# Designing a nanobody against Protein NATD1

The target is Protein NATD1 from Chrysomeloidea: MARFYTIRSNIINSAIIDCASKRIFKVRLDGSENYATVGYEQIDDNTYNLVHTNIPEELQGRGLGTILAQRIFEHLVNNNKKFKLTCEFLQNVYAKKFSDKYSAYVI

The starting nanobody, numbered sequentially along its chain: QVQLVESGGGLVQSGDSLRLSCTASGRTSDIEVMGWYRQAPGKRRELVADIFDEGNTDYADSVKGRFTISRDNTKDTVYLQMNSLKPEDTAVYYCNALDIFDLREYWGKGTQVTVSS

Co-folded model of the target and the binder:
């Protein structure tokens, strides 16, 4: 089954959807209605608090959360936003993988 | 910035074993996953096995129990031990790596594995 490669390619390449009414960023995982999501609070116009990360249970443990983190951090940086990391998963990934890259943007 | 060099492909008989190797060089500190994909003529490239920076592994259903992915202590070389080979395993096998810093994928040139009946 080649499904896992398709999912990885989708999370790397699909558009980030900002669903402001639900306060989530979404990224499509496959051709169905499967999304990876990051929940947020918008502290002000230029600052986000990232509070929760959701990957469907059957897809956990396959590096998708770390990829999602990079996508969301880069999205916020490219829009000149700063962010706080209340989500424990994102805080751990940031500390392990991304502190050098994004430290100017993390509060 | 990352180069992947594969070795170990060849022609073998059904039931034989082969071991593939892939060594990454260059800017390797941010590689999150390395693995093996294969492509038979007329088919899509498909995942065979991945090994993640944390050590977790994943396998295609068709190779579970027969193939094992592993890596050396430096994490720059990964291996695919292929046991109980079948004609259906005939394909070009490609090494793949994902850099988590910029989400860039790297591919090896591929190595042919041919399993005769």
């Amino acid at each position: 089954m080649a499904r896992f490669y398709t999912i990885r390619s989708n999370i790397i390449n699909s558009a980030i959807i900002d669903c402001a009414s639900k306060r989530i960023f979404k990224v499509r995982l496959d051709g169905s209605e499967n999304y990876a999501t990051v929940g947020y609070e918008q502290i002000d116009d230029n600052t986000y608090n990232l509070v929760h990360t959701n990957i469907p249970e059957e897809l956990q443990g396959r590096g998708l959360g770390t990829i999602l983190a990079q996508r969301i951090f880069e999205h916020l940086v490219n829009n000149n936003k700063k962010f706080k990391l209340t989500c424990e998963f994102l805080q751990n990934v940031y500390a392990k993988k991304f502190s050098d890259k994004y430290s100017a943007y993390v509060i | 910035q990352v180069q992947l060099v594969e070795s170990g492909g060849g022609l073998v008989q059904s039931g034989d074993s082969l071991r593939l190797s892939c060594t990454a060089s260059g800017r390797t500190s941010d590689i999150e996953v390395m693995g093996w994909y294969r492509q038979a003529p007329g088919k899509r490239r498909e995942l065979v096995a991945d090994i993640f920076d944390e050590g977790n592994t994943d396998y295609a259903d068709s190779v579970k129990g027969r193939f094992t992915i592993s890596r050396d202590n430096t994490k720059d070389t990964v291996y695919l031990q292929m046991n109980s080979l079948k004609p259906e395993d005939t394909a070009v096998y490609y090494c793949n790596a994902l850099d988590i810093f910029d989400l860039r994928e790297y591919w090896g040139k591929g190595t042919q594995v041919t399993v005769s009946s």

All structures and binding outcomes here are computed predictions, with nothing measured in the laboratory.

1. What does Phe101→Leu/Glu105→Asp do to binding? In the starting design, our first reference, binder Phe101 rests against target Lys101, and binder Glu105 forms a salt bridge with target Arg8. Predicted binding is essentially unchanged, so the reference stays. Leu101 keeps the backbone hydrogen bonds to target Gln70 and Lys101 and also meets target Phe98, while Asp105 still reaches Arg8. Preserving these polar links probably explains the tolerance.

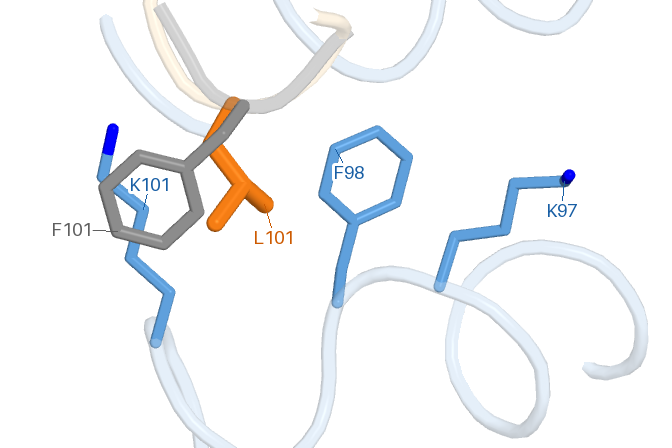
Phe101→Leu near target Lys97, Phe98 and Lys101, with the old side chain gray, the new one orange and target residues blue. Only one of the repeated predictions is pictured each time, with dashes for its possible hydrogen bonds; the text goes by what most predictions agree on, which may be fewer bonds.

2. After Leu98→Ile/Leu103→Ala, is the nanobody predicted to bind more or less avidly? Both leucines, in its CDR3 loop, contact target Ile12 and Ile67, and Leu103 also meets target Gln70 and Arg71. Far less avidly, the prediction suggests. No reliable binding arrangement emerges, perhaps because reshaping one leucine and shortening the other leaves the target's hydrophobic patch poorly covered.

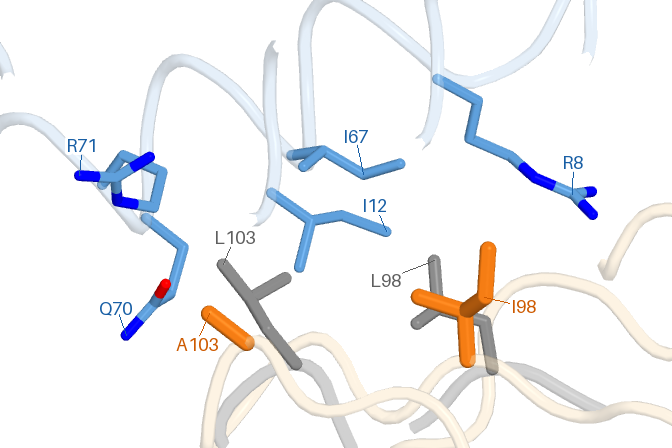
Leu98→Ile/Leu103→Ala with target Arg8, Ile12, Ile67, Gln70 and Arg71.

3. Would Asp58→Tyr/Leu103→Ala be expected to bind less well than the reference? It alters the same Leu103, along with a CDR2 aspartate paired with target Arg62. Yes, it is predicted to bind less well. Tyr58 lies against Arg62 and binder Glu105 gains a hydrogen bond to target Ser9, but Ala103 only grazes its neighbors and loses target Ile67. The missing nonpolar bulk is a plausible cause.

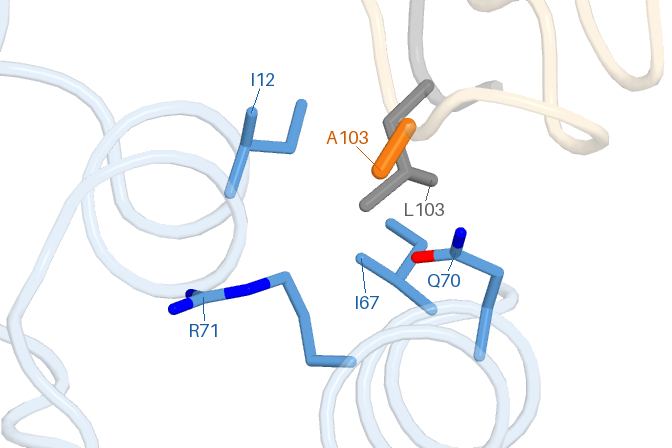
Leu103→Ala with target Ile12, Ile67, Gln70 and Arg71.

4. Does Asp50→Asn/Asp102→Asn cost us any predicted binding? Asp50 in CDR2 just brushes target Arg8, and Asp102 in CDR3 skims target Gln70 and Lys101. Yes, much of the predicted binding is lost, and the mutant cannot be placed with confidence. Each substitution removes a negative charge near a basic target residue, but such faint contacts do not explain so large a drop.

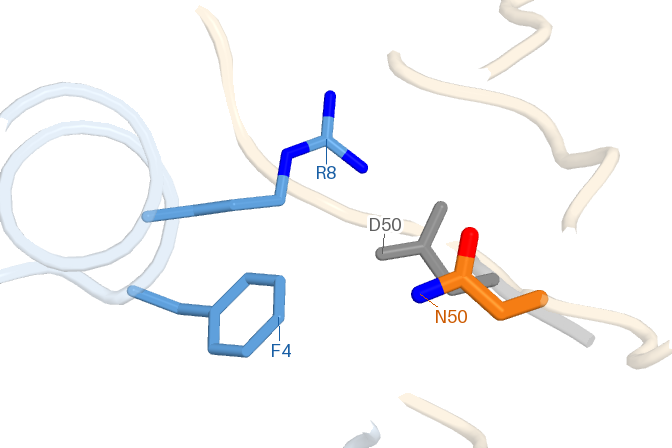
Asp50→Asn with target Phe4 and Arg8.

5. Is Asn96→Lys/Leu98→Ser modelled as a stronger or weaker binder than the reference? In CDR3, Asn96 hydrogen-bonds to target Arg8, and Leu98 covers target Ile12 and Ile67. Much weaker, by prediction, with no dependable complex. Lysine may repel Arg8, and a small polar serine would offer the isoleucines little; either could be responsible.

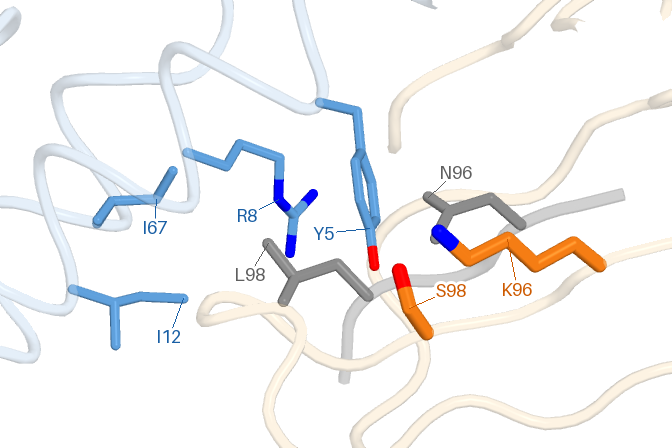
Asn96→Lys/Leu98→Ser with target Tyr5, Arg8, Ile12 and Ile67.

6. Is Asp102→Leu/Leu103→Thr predicted to be a poorer binder than the reference? Binder Asp102 hardly meets the target, whereas Leu103 sits among target Ile12, Ile67, Gln70 and Arg71. Yes, it is computed to be far poorer, and its placement is uncertain. Threonine is probably too short and polar for this site, and a leucine next door does not appear to compensate.

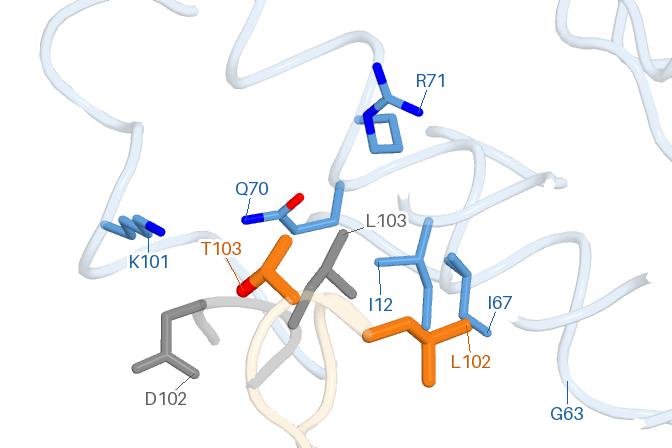
Asp102→Leu/Leu103→Thr laid onto the reference pose, with target Ile12, Ile67, Gln70, Arg71 and Lys101.

7. What does Phe52→Gln/Phe101→Gln do to binding? Phe52 in CDR2 lies over target Arg62 and Gly63, and binder Phe101 leans on target Lys101. It enhances predicted binding, and this mutant becomes the reference. Gln52 stays against Arg62 and hydrogen-bonds to the backbone of target Gly61. Gln101 retains its backbone bonds, touches target Phe98 and adds a hydrogen bond to the backbone of target Lys97. Amides seem to suit these accessible backbone groups, though neither substitution can be credited alone.

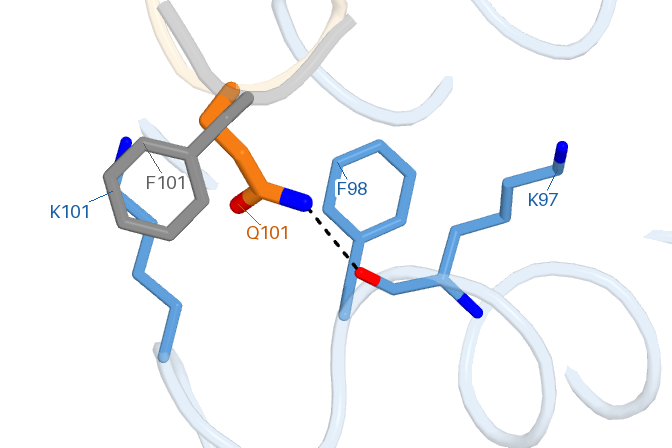
Phe101→Gln with target Lys97, Phe98 and Lys101.

8. After Leu98→Ile alone, is the nanobody expected to bind more or less avidly? In the new reference, this leucine touches target Arg8, Ile12 and Ile67. Less avidly, as modelled. Ile98 no longer reaches Ile67, and Arg8 trades its salt bridge with binder Glu105 for links to binder Tyr37 and Asp50. Isoleucine branches closer to the backbone, so shape appears to matter here even when hydrophobicity is preserved.

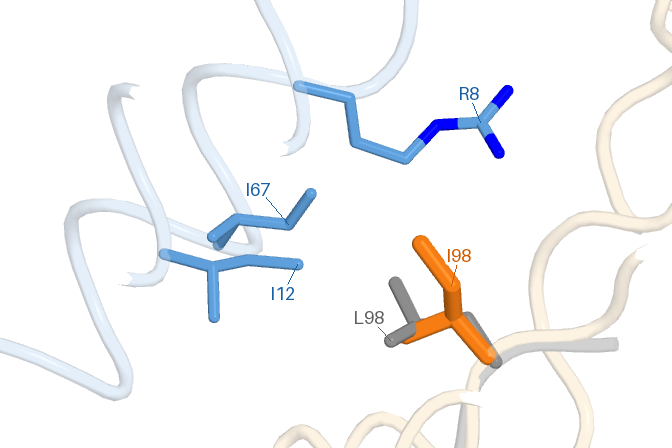
Leu98→Ile with target Arg8, Ile12 and Ile67.

9. Would Asp58→Asn/Leu103→Glu be expected to bind less well than the reference? Binder Asp58 pairs with target Arg62, while Leu103 covers target Ile12 and Ile67 and neighboring Gln70 and Arg71. Yes, far less well in the prediction, which finds no trustworthy arrangement. Asparagine cannot keep the salt bridge, and burying glutamate against nonpolar side chains is probably costly despite the nearby arginine.

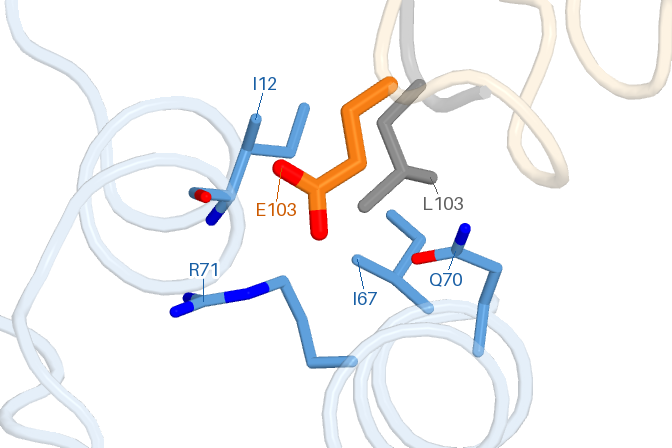
Leu103→Glu laid onto the reference pose, with target Ile12, Ile67, Gln70 and Arg71.

10. Does Asp58→Tyr alone, at the binder position that forms a salt bridge with target Arg62, cost us anything? No, it gains predicted binding and is carried forward. Tyr58 rests against Arg62, suggesting that a broad aromatic face suits this arginine better than an opposite charge. The loss in mutant 3 therefore probably came from Leu103→Ala.

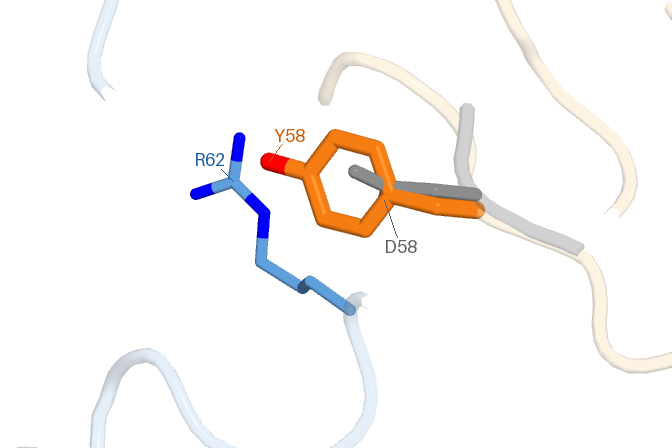
Asp58→Tyr with target Arg62.

11. Is Leu98→Gly/Leu103→Phe computed to be stronger or weaker than the reference? These binder leucines share target Ile12 and Ile67, with Leu98 also touching target Arg8. It is predicted to be much weaker, without a well-defined complex. Glycine removes a side chain and may loosen the loop, while phenylalanine may fit poorly; their effects cannot be separated.

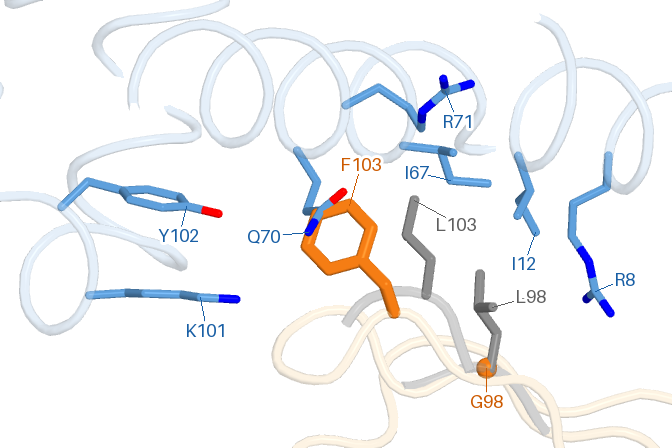
Leu98→Gly/Leu103→Phe laid onto the reference pose, with target Arg8, Ile12, Ile67, Gln70 and Arg71.

12. Is Glu32→Tyr/Gln52→Phe modelled as a poorer binder than the reference? Glu32 in CDR1 forms a salt bridge with target Lys97, and binder Gln52 bonds to the backbone of target Gly61. No, it is predicted to be better, and becomes the reference. Tyr32 spans target Gly63, Thr66 and Lys97, hydrogen-bonding to Thr66, while the restored Phe52 covers target Arg62 and Gly63.

Nearby, target Arg8 pairs with binder Asp50 and leaves binder Leu98. Binder Glu54 switches from target Lys97 to Lys96, and binder Ile100 gains contact with Lys97. The two rings plausibly fill the space over the tiny glycine, though their separate contributions are unknown.

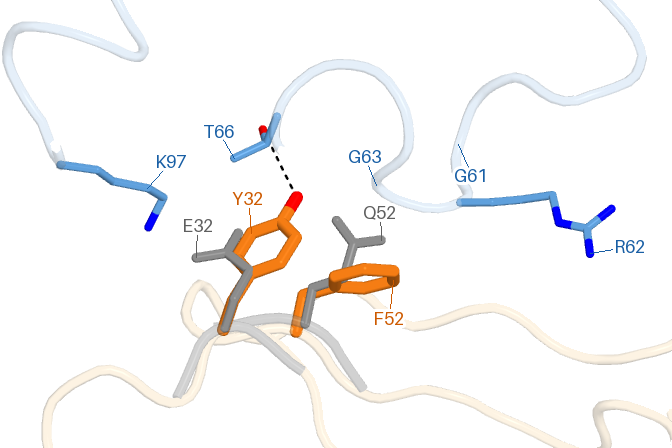
Glu32→Tyr/Gln52→Phe with target Gly61, Arg62, Gly63, Thr66 and Lys97.

13. What does Asp102→Arg do to binding? This CDR3 aspartate makes only glancing contact with target Gln70. It leaves predicted binding about the same, so the reference stays. Arg102 finds no lasting partner, and binder Ile100 loses contact with target Lys97. Reversing the charge is probably tolerated because position 102 lies at the margin of the interface.

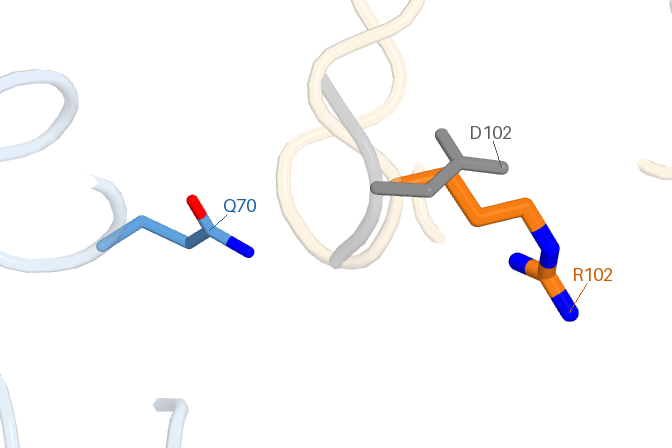
Asp102→Arg with target Gln70.

14. After Tyr32→Gln/Asp50→Gly, is the nanobody predicted to bind more or less avidly? Its Tyr32 contacts target Gly63, Thr66 and Lys97, and its Asp50 pairs with target Arg8. Far less avidly, according to the computation. The binder shifts position, Gln32 hydrogen-bonds to Arg8, and Gly50 makes no stable contact. Binder Glu54 and Glu105 also lose target Lys96 and Ile12, respectively. The ring and the acid may both help to hold the orientation.

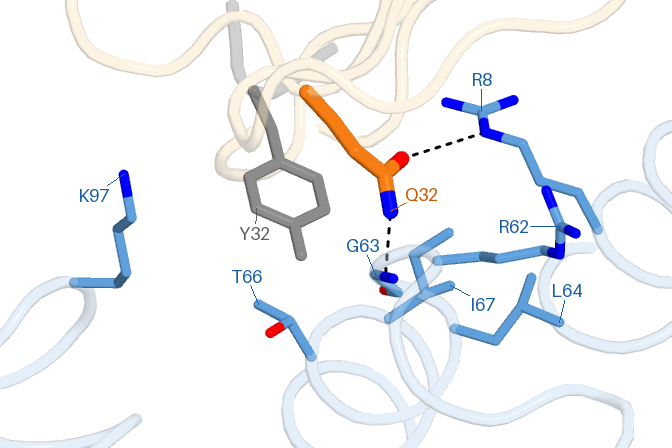
Tyr32→Gln with target Arg8, Arg62, Gly63, Thr66, Ile67 and Lys97.

15. Would Val33→Trp/Asp50→Asn be predicted to bind less well than the reference? Val33 in CDR1 grazes target Arg8, the salt-bridge partner of binder Asp50. Yes, it is expected to bind far less well, and no convincing complex forms. Tryptophan may crowd the arginine, while asparagine removes the charge that complements it.

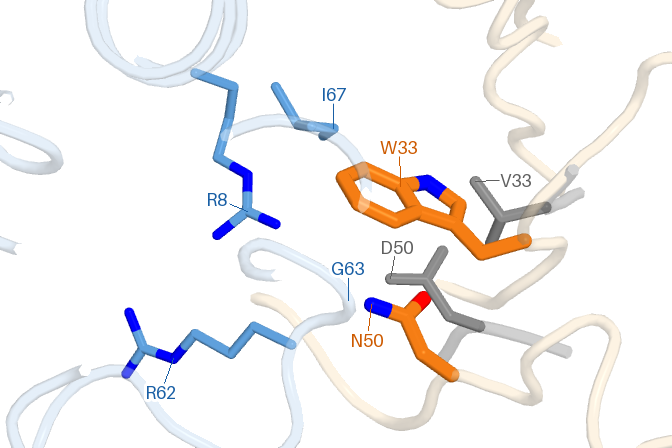
Val33→Trp/Asp50→Asn with target Arg8, Arg62, Gly63 and Ile67.

16. Does Tyr58→Arg/Leu103→Arg cost us any modelled binding? Binder Tyr58 rests on target Arg62, and Leu103 nestles among target Ile12, Ile67, Gln70 and Arg71. Yes, predicted binding falls sharply. Arg58 touches target Phe4 and bonds to the Arg62 backbone, while Arg103 gains hydrogen bonds and a salt bridge to target Glu74. However, Arg103 loses Ile67 and sits near the positive Arg71, and binder Asp50 parts from target Arg8. The new contacts apparently cannot repay these costs.

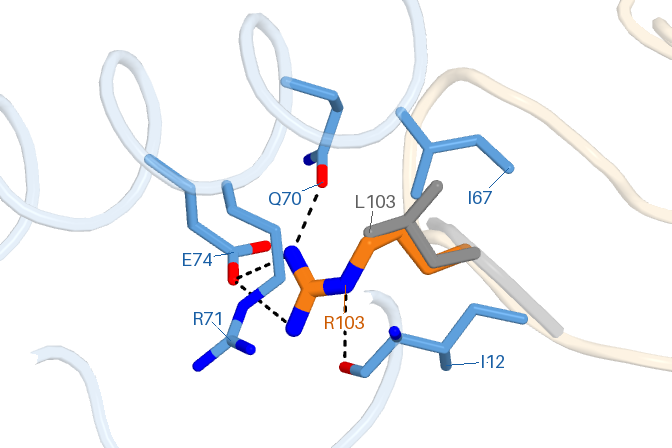
Leu103→Arg with target Ile12, Ile67, Gln70, Arg71 and Glu74.

17. Is Asp50→Tyr/Ile100→Val predicted to be stronger or weaker than the reference? Binder Asp50 holds target Arg8, and Ile100 in CDR3 contacts target Thr66, Ile67 and Lys97. Much weaker, as modelled. The nanobody moves on the target, Tyr50 has no consistent partner, and Val100 retains only Lys97. The lost salt bridge and reduced nonpolar coverage may both contribute.

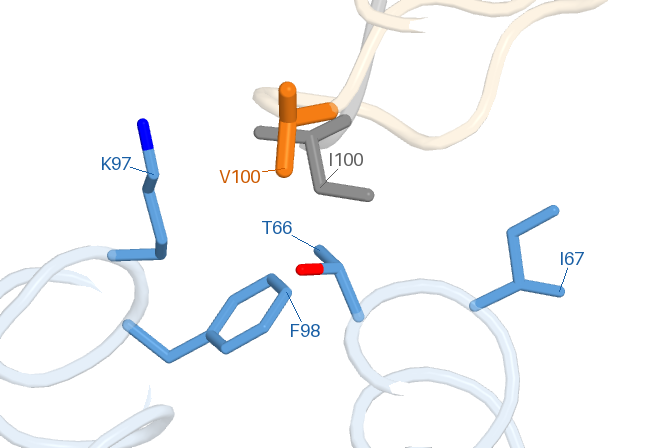
Ile100→Val with target Thr66, Ile67, Lys97 and Phe98.

The best design is mutant 12, which carries Glu32→Tyr/Asp58→Tyr/Phe101→Gln, has a confidently modelled interface and is predicted to bind far better than the start: QVQLVESGGGLVQSGDSLRLSCTASGRTSDIYVMGWYRQAPGKRRELVADIFDEGNTYYADSVKGRFTISRDNTKDTVYLQMNSLKPEDTAVYYCNALDIQDLREYWGKGTQVTVSS

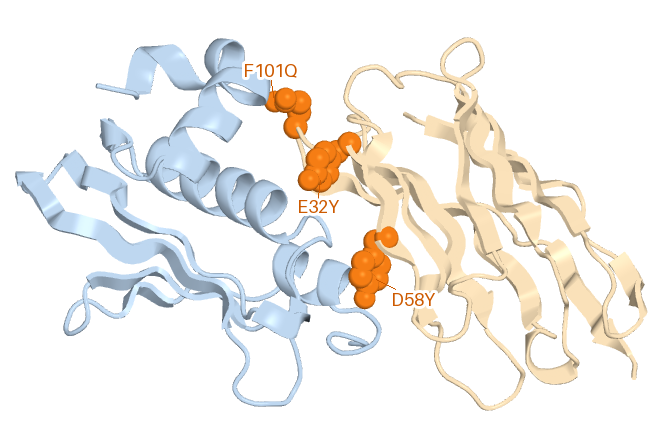
The final complex, with the target pale blue, the binder pale orange and side chains that differ from the start as orange spheres.

What does this target want from a binder? The predictions favor a closely fitted aliphatic core, with binder Leu98, Ile100 and Leu103 gathered around target Ile67 and Leu103 also covering target Ile12. Even isoleucine is a poorer fit at 98. Every mutant replacing Leu103 with a small, polar, charged or aromatic residue fares worse, although each carries a second substitution.

Around that core, the predictions favor aromatic side chains at binder positions 32, 52 and 58, facing target Arg62, Gly63 and Thr66. The favored design also meets target Arg8 with Asp50 and Asn96, and target Lys97 and Lys96 with the acidic Asp53 and Glu54. Binder positions 101 and 102 are more permissive, with glutamine at 101 offering an extra hydrogen bond. On the evidence of paired substitutions, the predictions argue against removing the acid at 50 or bringing bulk or positive charge close to target Arg8.